# Fitting a minibinder to a helical site on angiotensin-converting enzyme 2

A site that mixes oily and polar side chains poses a chemical dilemma. Covering its leucines and phenylalanine releases water favorably, but covering the neighboring histidines, glutamine and arginines can cost hydrogen bonds. Here, a 92-residue helical minibinder faced such a site on a sequence designated angiotensin-converting enzyme 2 from Musa, possibly a single domain.

Target sequence: MGESSSSASYIRTVQHLIEQCLLFRMSKEECMEALAKHADIKSVITSTVWKELEKENGEFFQAYMKEQEEKAMEVEAAQRMQKILTELASKDYDKEE

Starting binder: GPPEFSEAFFDAYGLSPRQRRVLRALNRFRRAADRLEERSDDPERRLDLRALRDHRYPPAIAVVLSGDEEALDQEARTLEVMARILDARARR

The two are predicted to dock like this:
């Protein structure tokens, strides 16, 4: 009910929603659009809170980006291995050599 | 996958309206995450979505057990919003 408490609570809610959107691999622009549509949060507010999160939590964003890079590399390696195995299983082409 | 919480479960443990709201929102979030996973053809994305679905449960349960009314309200809103976001993404 308190006015100042409501403002702080609102900002914490926006921050928490941004963090959840990031876990689901949403970009800043996707997050701004989704929160405007589904949470009635003005895009300028999401953008402002996003900038503060980057400023105050560089370590969080760095860890998040590193985790996404590691997962992408793991998937890419698995896809390359599957491609190699598929090529080796190609009897008609490889056996003629 | 983790179970859905039933109305019988809520009655059996005498959960408050705010606690029930969180668990109902968690049920909707779980279903939205499952629909989004079903729409994905990318095995890495499906694995990520399952992990994110499952990892949401311990924090939500901790909030339910805390009984903190402000935390309960915030958690329910977060889960409700995320369920809507995930459902919208699953339809695309």
């Amino acid at each position: 009910m308190g006015e100042s408490s409501s403002s702080a609570s609102y900002i914490r809610t926006v921050q928490h929603l941004i963090e959840q959107c990031l876990l689901f691999r949403m970009s800043k622009e996707e997050c701004m659009e989704a929160l405007a549509k589904h949470a009635d949060i003005k895009s300028v507010i999401t953008s402002t809170v996003w900038k503060e999160l980057e400023k105050e939590n560089g370590e969080f964003f760095q860890a998040y980006m590193k985790e996404q890079e590691e997962k992408a590399m793991e998937v890419e390696a698995a896809q390359r291995m599957q491609k190699i195995l598929t090529e080796l299983a190609s009897k008609d082409y490889d056996k003629e050599e | 996958g983790p179970p859905e919480f039933s109305e019988a479960f809520f009655d059996a443990y005498g959960l408050s309206p705010r606690q029930r709201r969180v668990l109902r929102a968690l049920n909707r979030f779980r279903r939205a995450a499952d629909r989004l996973e079903e729409r994905s053809d990318d095995p890495e994305r499906r694995l990520d979505l399952r992990a994110l679905r499952d990892h949401r449960y311990p924090p939500a349960i901790a909030v339910v057990l805390s009984g903190d009314e402000e935390a309960l309200d915030q958690e329910a809103r977060t889960l409700e919003v995320m369920a809507r976001i995930l459902d919208a993404r699953a339809r695309r």

All structures and effects on binding came from a prediction model, with no laboratory testing. In each trial, a script made swaps in the parent sequence, the best binder so far, and only improvements were carried forward.

## 1. Positions 45 and 81

The first trial changed arginine 45 to leucine, in binder helix 3, and valine 81 to glutamine, in helix 4. Neither had known partners, because the starting binder could not be placed reliably. Predicted affinity was lower. The variant's placement was also uncertain, leaving no structural explanation.

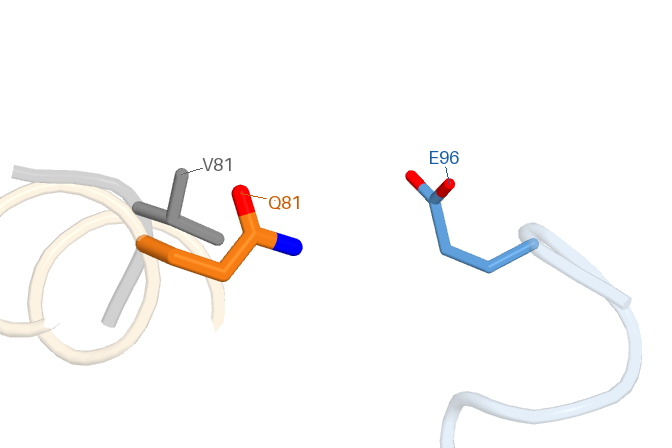
Valine 81 to glutamine near target Glu96, with the old binder overlaid on the new pose, the old side chain gray, the new one orange and target residues blue. In every panel, a dashed line is a polar contact in that particular model; the text follows the consensus of the predictions, so the two can differ.

## 2. Positions 45 and 56

Arginine 45 to phenylalanine and arginine 56 to leucine replaced two charges in helix 3, neither with an established contact. The pair was predicted to weaken binding. The added hydrophobic surface brought no dependable pose to interpret.

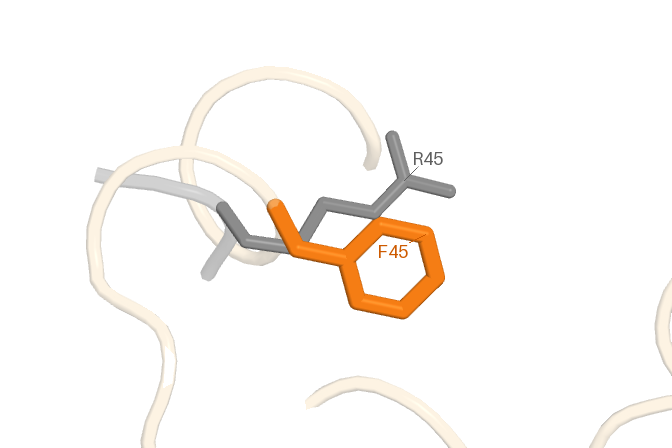
Arginine 45 to phenylalanine, overlaid in the new pose, with no target residue close enough to draw.

## 3. Positions 56 and 82

Arginine 56 to histidine was combined with methionine 82 to histidine, in helix 4, again without known partners. By the model, this variant was less likely to bind. Its position remained too uncertain to say why.

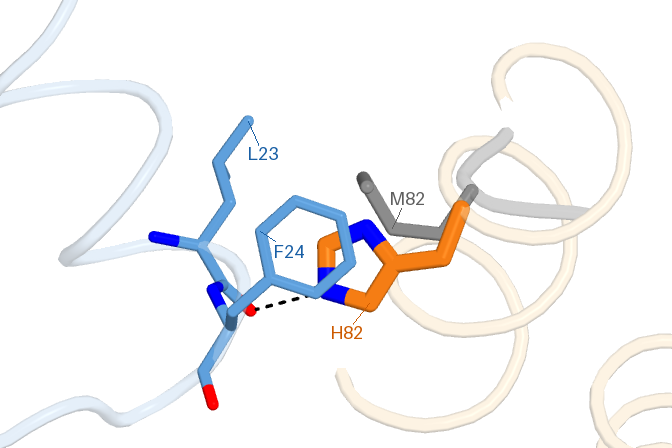
Methionine 82 to histidine, overlaid in the new pose, beside target Leu23 and Phe24.

## 4. Positions 55 and 84

Histidine 55 to asparagine, in helix 3, accompanied arginine 84 to serine, in helix 4. Neither old residue had a defined contact. The variant was predicted to bind better and became the parent sequence.

A credible pose emerged, with binder Ser84 hydrogen-bonded to target His38 and binder Asn55 grazing target Val75. The short serine may have allowed a closer approach, although neither swap was tested alone.

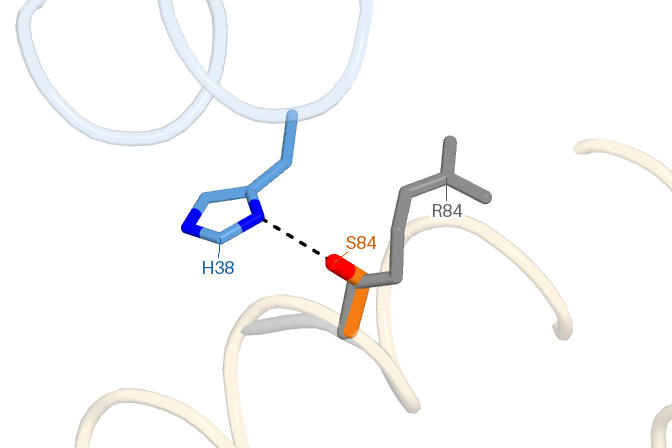
Arginine 84 to serine, overlaid in the new pose, beside target His38.

## 5. Position 78

Threonine 78 to valine altered a helix 4 residue resting on target Leu17. This swap was predicted to strengthen binding and was kept.

Val78 held the same contact, while binder Pro3, Pro58 and Ile61 left target Thr86, Val75 and Gln82, respectively. Valine has threonine's shape with a methyl in place of the hydroxyl, which probably suited the nonpolar leucine.

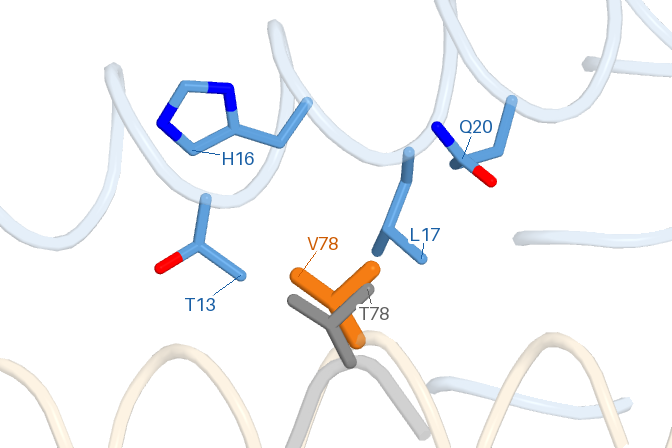
Threonine 78 to valine among target Thr13, His16, Leu17 and Gln20.

## 6. Position 58

Proline 58 to lysine changed a helix 3 residue with no persistent target contact. Predicted affinity was much lower.

The lysine found no steady partner either. Elsewhere, binder Arg89 reached target Phe24, but binder Phe29 and Met82 lost target Phe24 and Cys21, respectively. Proline restricts the backbone and may have held the helix in a useful shape.

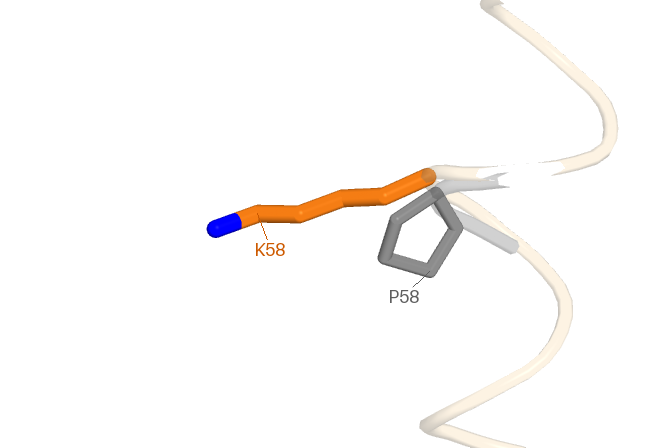
Proline 58 to lysine, overlaid in the new pose, with no target residue within drawing range.

## 7. Position 78

Valine 78 to serine put a small polar group where the binder met target Leu17. The swap was expected to hurt binding.

Ser78 hydrogen-bonded to target His16, and binder Tyr57 and Ile61 reached target Gln82, but both position 78 and binder Met82 lost Leu17. The new bond apparently could not repay the lost hydrophobic cover.

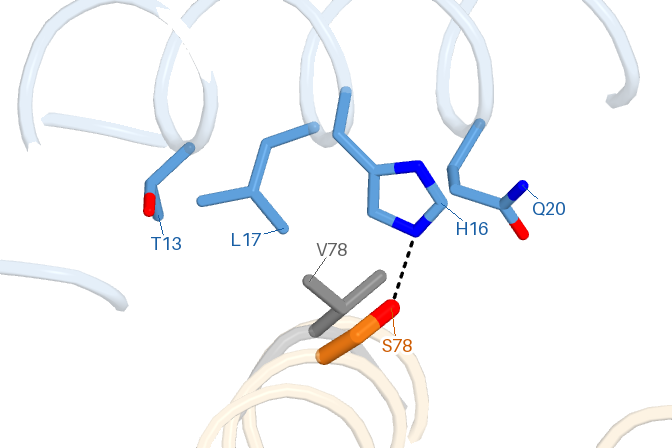
Valine 78 to serine among target Thr13, His16, Leu17 and Gln20.

## 8. Positions 58 and 86

Proline 58 to asparagine was paired with leucine 86 to alanine. The proline had no regular partner, while the leucine, in helix 4, lay against target Phe24. The variant was predicted to bind far worse.

It could no longer be placed reliably. Lost backbone restraint, lost cover for Phe24 or both may have been responsible.

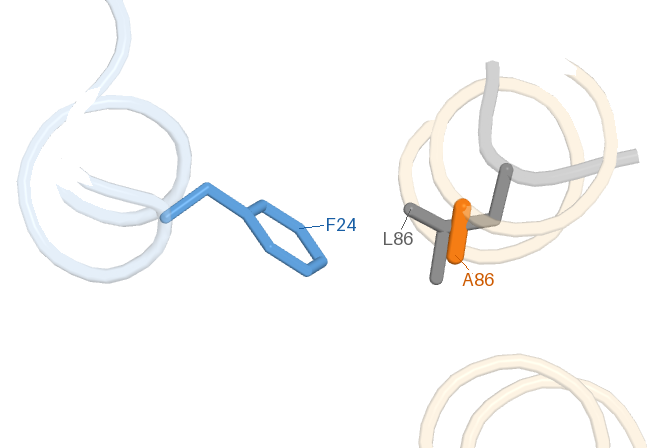
Leucine 86 to alanine beside target Phe24.

## 9. Positions 48 and 52

Aspartate 48 to histidine and leucine 52 to alanine both fell in helix 3. The aspartate had formed a salt bridge with target Arg25, and the leucine had touched target Leu23 and Phe24. Predicted affinity was higher, and both swaps were retained.

In a shifted pose, binder His48 lay against target Arg25 and hydrogen-bonded to it and to the Leu23 backbone. Binder Ala52 kept the leucine's partners, Glu44 took over the salt bridge, and Asn55 settled against target Leu23. The smaller alanine may have let the helix approach more closely, but credit belonged to the pair.

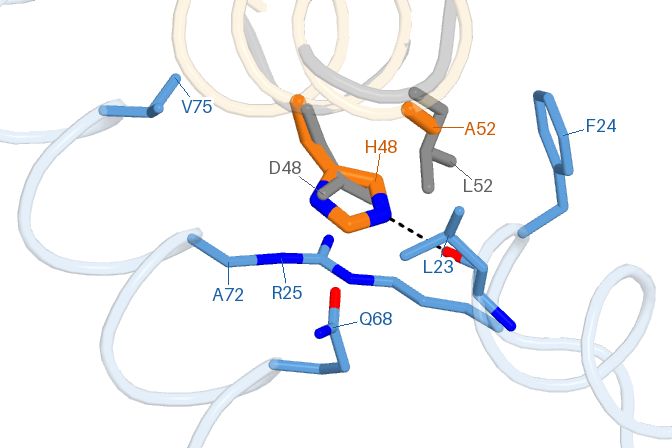
Aspartate 48 to histidine and leucine 52 to alanine, overlaid in the new pose, near target Leu23, Phe24 and Arg25.

## 10. Position 74

Glutamine 74 to isoleucine replaced a helix 4 residue that touched and hydrogen-bonded to target His16. The swap was expected to help binding and entered the parent sequence.

The pose moved, bringing Ile74 against target Ser9 and Arg12. Even polar residues offer hydrocarbon surface, and covering it plausibly outweighed the lost hydrogen bond.

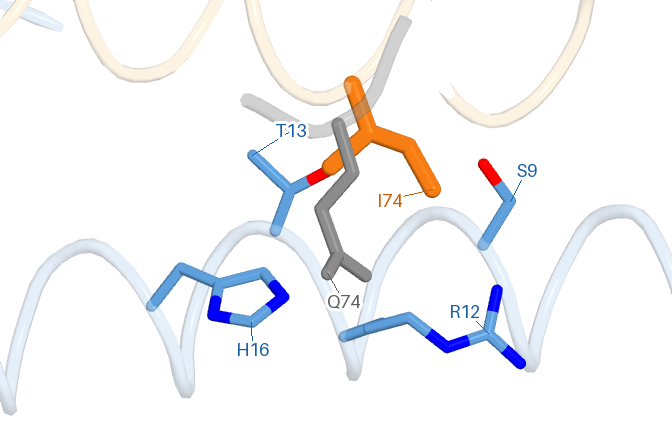
Glutamine 74 to isoleucine among target Ser9, Arg12, Thr13 and His16.

## 11. Position 81

Valine 81 to phenylalanine enlarged a residue nestled against target Leu17, His38 and Ala39. The model made binding much less likely.

The ring added target Cys21, Ala34 and Leu35 but left Ala39, and the pose shifted. Despite gains along helix 4, binder Phe29 and Leu49 lost target Phe24, and binder His48 lost its hydrogen bond to target Arg25. Extra bulk seemed to lever the binder off that patch.

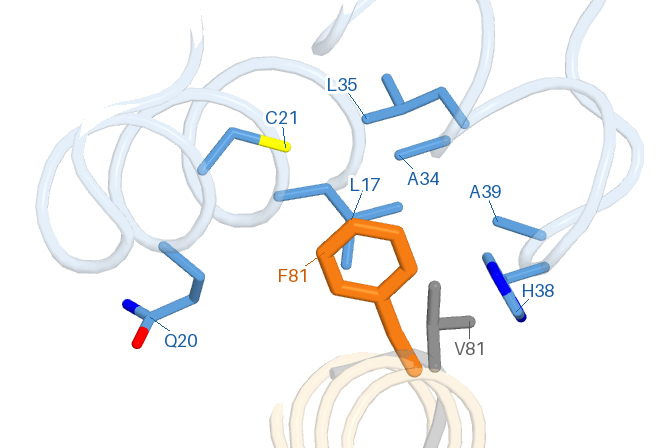
Valine 81 to phenylalanine among target Leu17, Cys21, Ala34, Leu35, His38 and Ala39.

## 12. Position 55

Asparagine 55 to serine shortened a side chain lying on target Leu23. Predicted affinity was essentially unchanged, so asparagine stayed. Serine only brushed Leu23, suggesting that this contact contributed little.

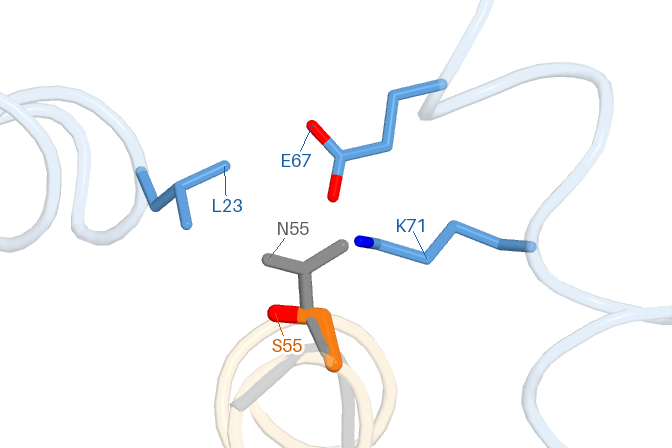
Asparagine 55 to serine, overlaid in the new pose, near target Leu23, Glu67 and Lys71.

## 13. Positions 86 and 88

Leucine 86 to lysine came with alanine 88 to isoleucine in helix 4. The leucine had covered target Phe24, and the alanine had skimmed target His38. Together they were predicted to weaken binding sharply.

No trustworthy pose remained. As in trial 8, losing Leu86 was a plausible cause, though the accompanying swap prevented a firm conclusion.

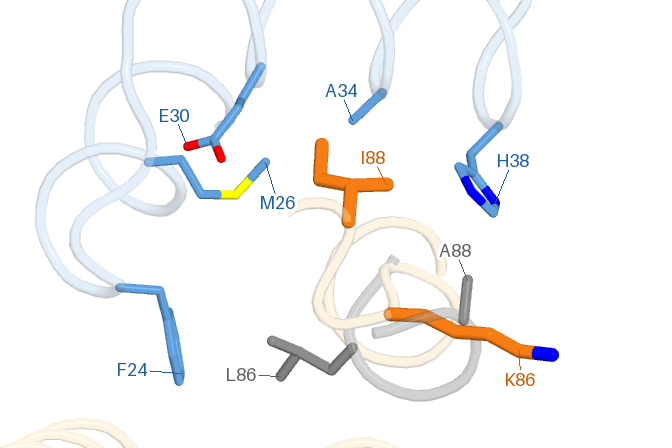
Leucine 86 to lysine and alanine 88 to isoleucine, laid onto the earlier pose, near target Phe24, Met26 and His38.

## 14. Positions 85 and 89

Isoleucine 85 to histidine was joined by arginine 89 to tryptophan, also in helix 4. Both old residues touched target Met26, and the isoleucine also met target Ala34 and His38. Predicted affinity fell steeply.

His85 kept those partners and Trp89 added target Phe24, but the pose shifted and binder Ser84 lost its hydrogen bond to target His38. Burying a polar ring or accommodating a bulky one could each have been costly.

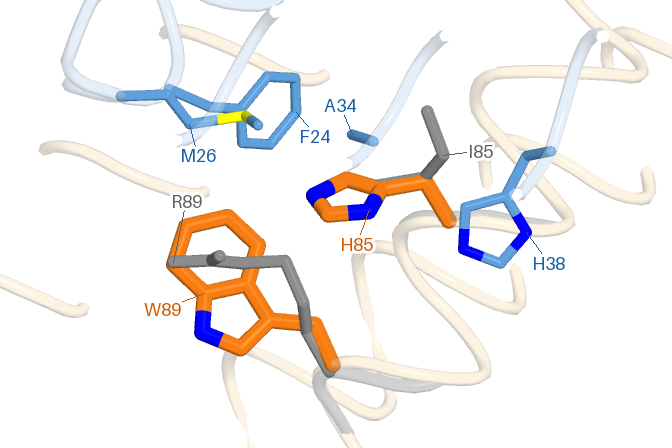
Isoleucine 85 to histidine and arginine 89 to tryptophan, overlaid in the new pose, near target Phe24, Met26, Ala34 and His38.

## 15. Positions 56 and 70

Arginine 56 to leucine and glutamate 70 to glutamine removed two charges. The arginine had leaned on target Gln20, while the glutamate, in helix 4, had lightly touched target Ser5 and Ser9. The variant was predicted to bind worse. Both replacements kept the same contacts, which therefore did not explain the decline.

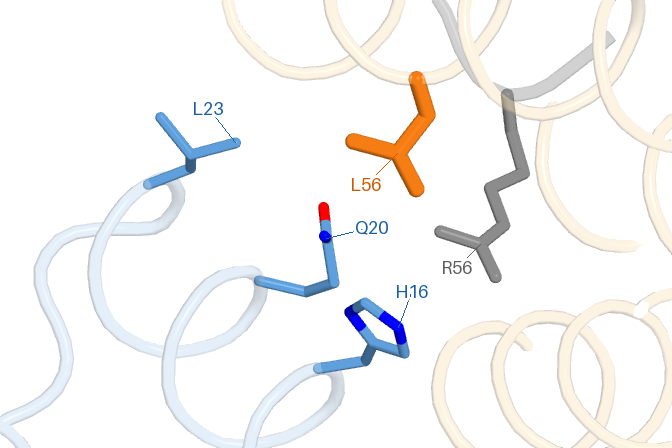
Arginine 56 to leucine near target His16, Gln20 and Leu23.

## 16. Position 78

Valine 78 to tyrosine changed a residue now seated against target Thr13, His16 and Leu17. The swap was expected to hurt binding badly.

Tyr78 hydrogen-bonded to target Gln20 and the His16 backbone, but the binder moved. Its Asp54 and Tyr57 gained contacts outside the site, while its Arg56, Ile74 and Met82 lost target Gln20, Ser9 and Phe24, respectively. Tyrosine was probably too large, whereas serine and threonine had been too polar.

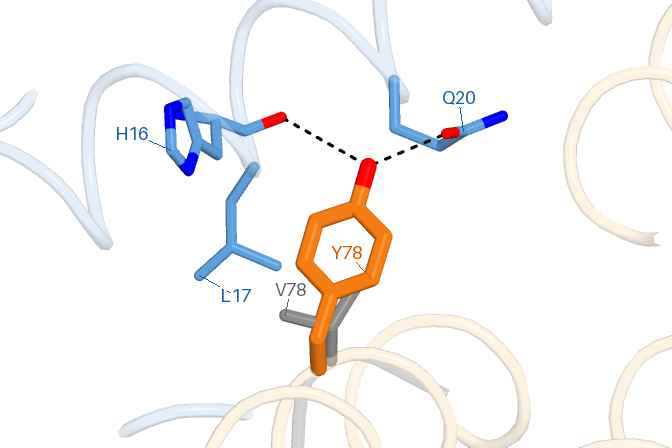
Valine 78 to tyrosine, overlaid in the new pose, beside target His16, Leu17 and Gln20.

## 17. Position 29

Phenylalanine 29 to tyrosine added a hydroxyl to a helix 2 ring resting on target Phe24. The variant was predicted to bind about equally well, and phenylalanine remained.

Tyr29 kept Phe24 and hydrogen-bonded to target Gln20. That bond may merely have replaced bonds to water.

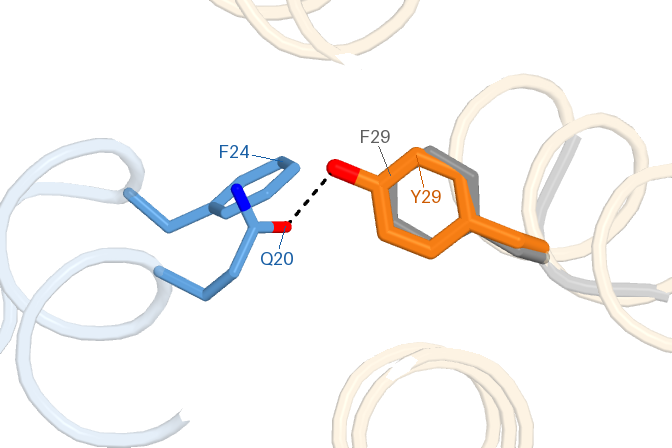
Phenylalanine 29 to tyrosine beside target Gln20 and Phe24.

## What the target favored

The best design came from trial 10 and carried His48, Ala52, Asn55, Ile74, Val78 and Ser84. It had a confidently modelled interface and was predicted to bind far better than the starting binder.

Final binder: GPPEFSEAFFDAYGLSPRQRRVLRALNRFRRAADRLEERSDDPERRLHLRAARDNRYPPAIAVVLSGDEEALDIEARVLEVMASILDARARR

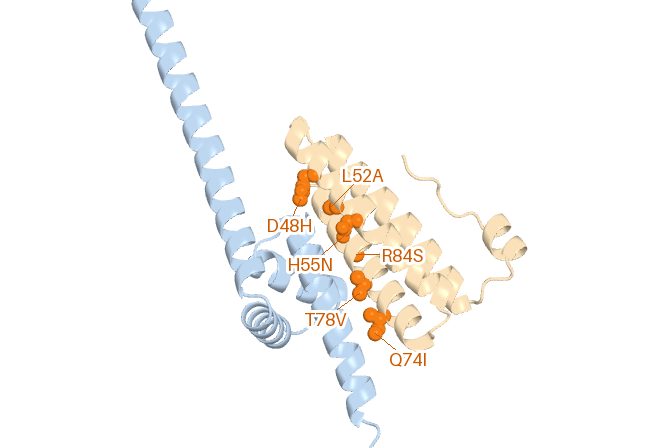
The final complex, with the target pale blue, the binder pale orange and side chains differing from the start as orange spheres.

The predictions favored compact nonpolar side chains along binder helix 4: isoleucine at 74 against target Ser9 and Arg12, and valines at 78 and 81 against target Leu17. Binder Phe29, Leu49, Ala52, Met82 and Leu86 surrounded target Phe24, while binder Ile85 and Arg89 covered target Met26, although most of these were never tested singly.

The favored polar contacts joined binder Glu44 and His48 to target Arg25, and binder Ser84 to target His38. Position 55 accepted asparagine or serine, and position 29 phenylalanine or tyrosine.

The predictions argued against aromatic bulk at 78 or 81, a hydroxyl at 78, replacing Pro58 and, less certainly, replacing Leu86. Above all, they disfavored gaining a local contact at the price of pulling the binder away from target Leu17 or Phe24.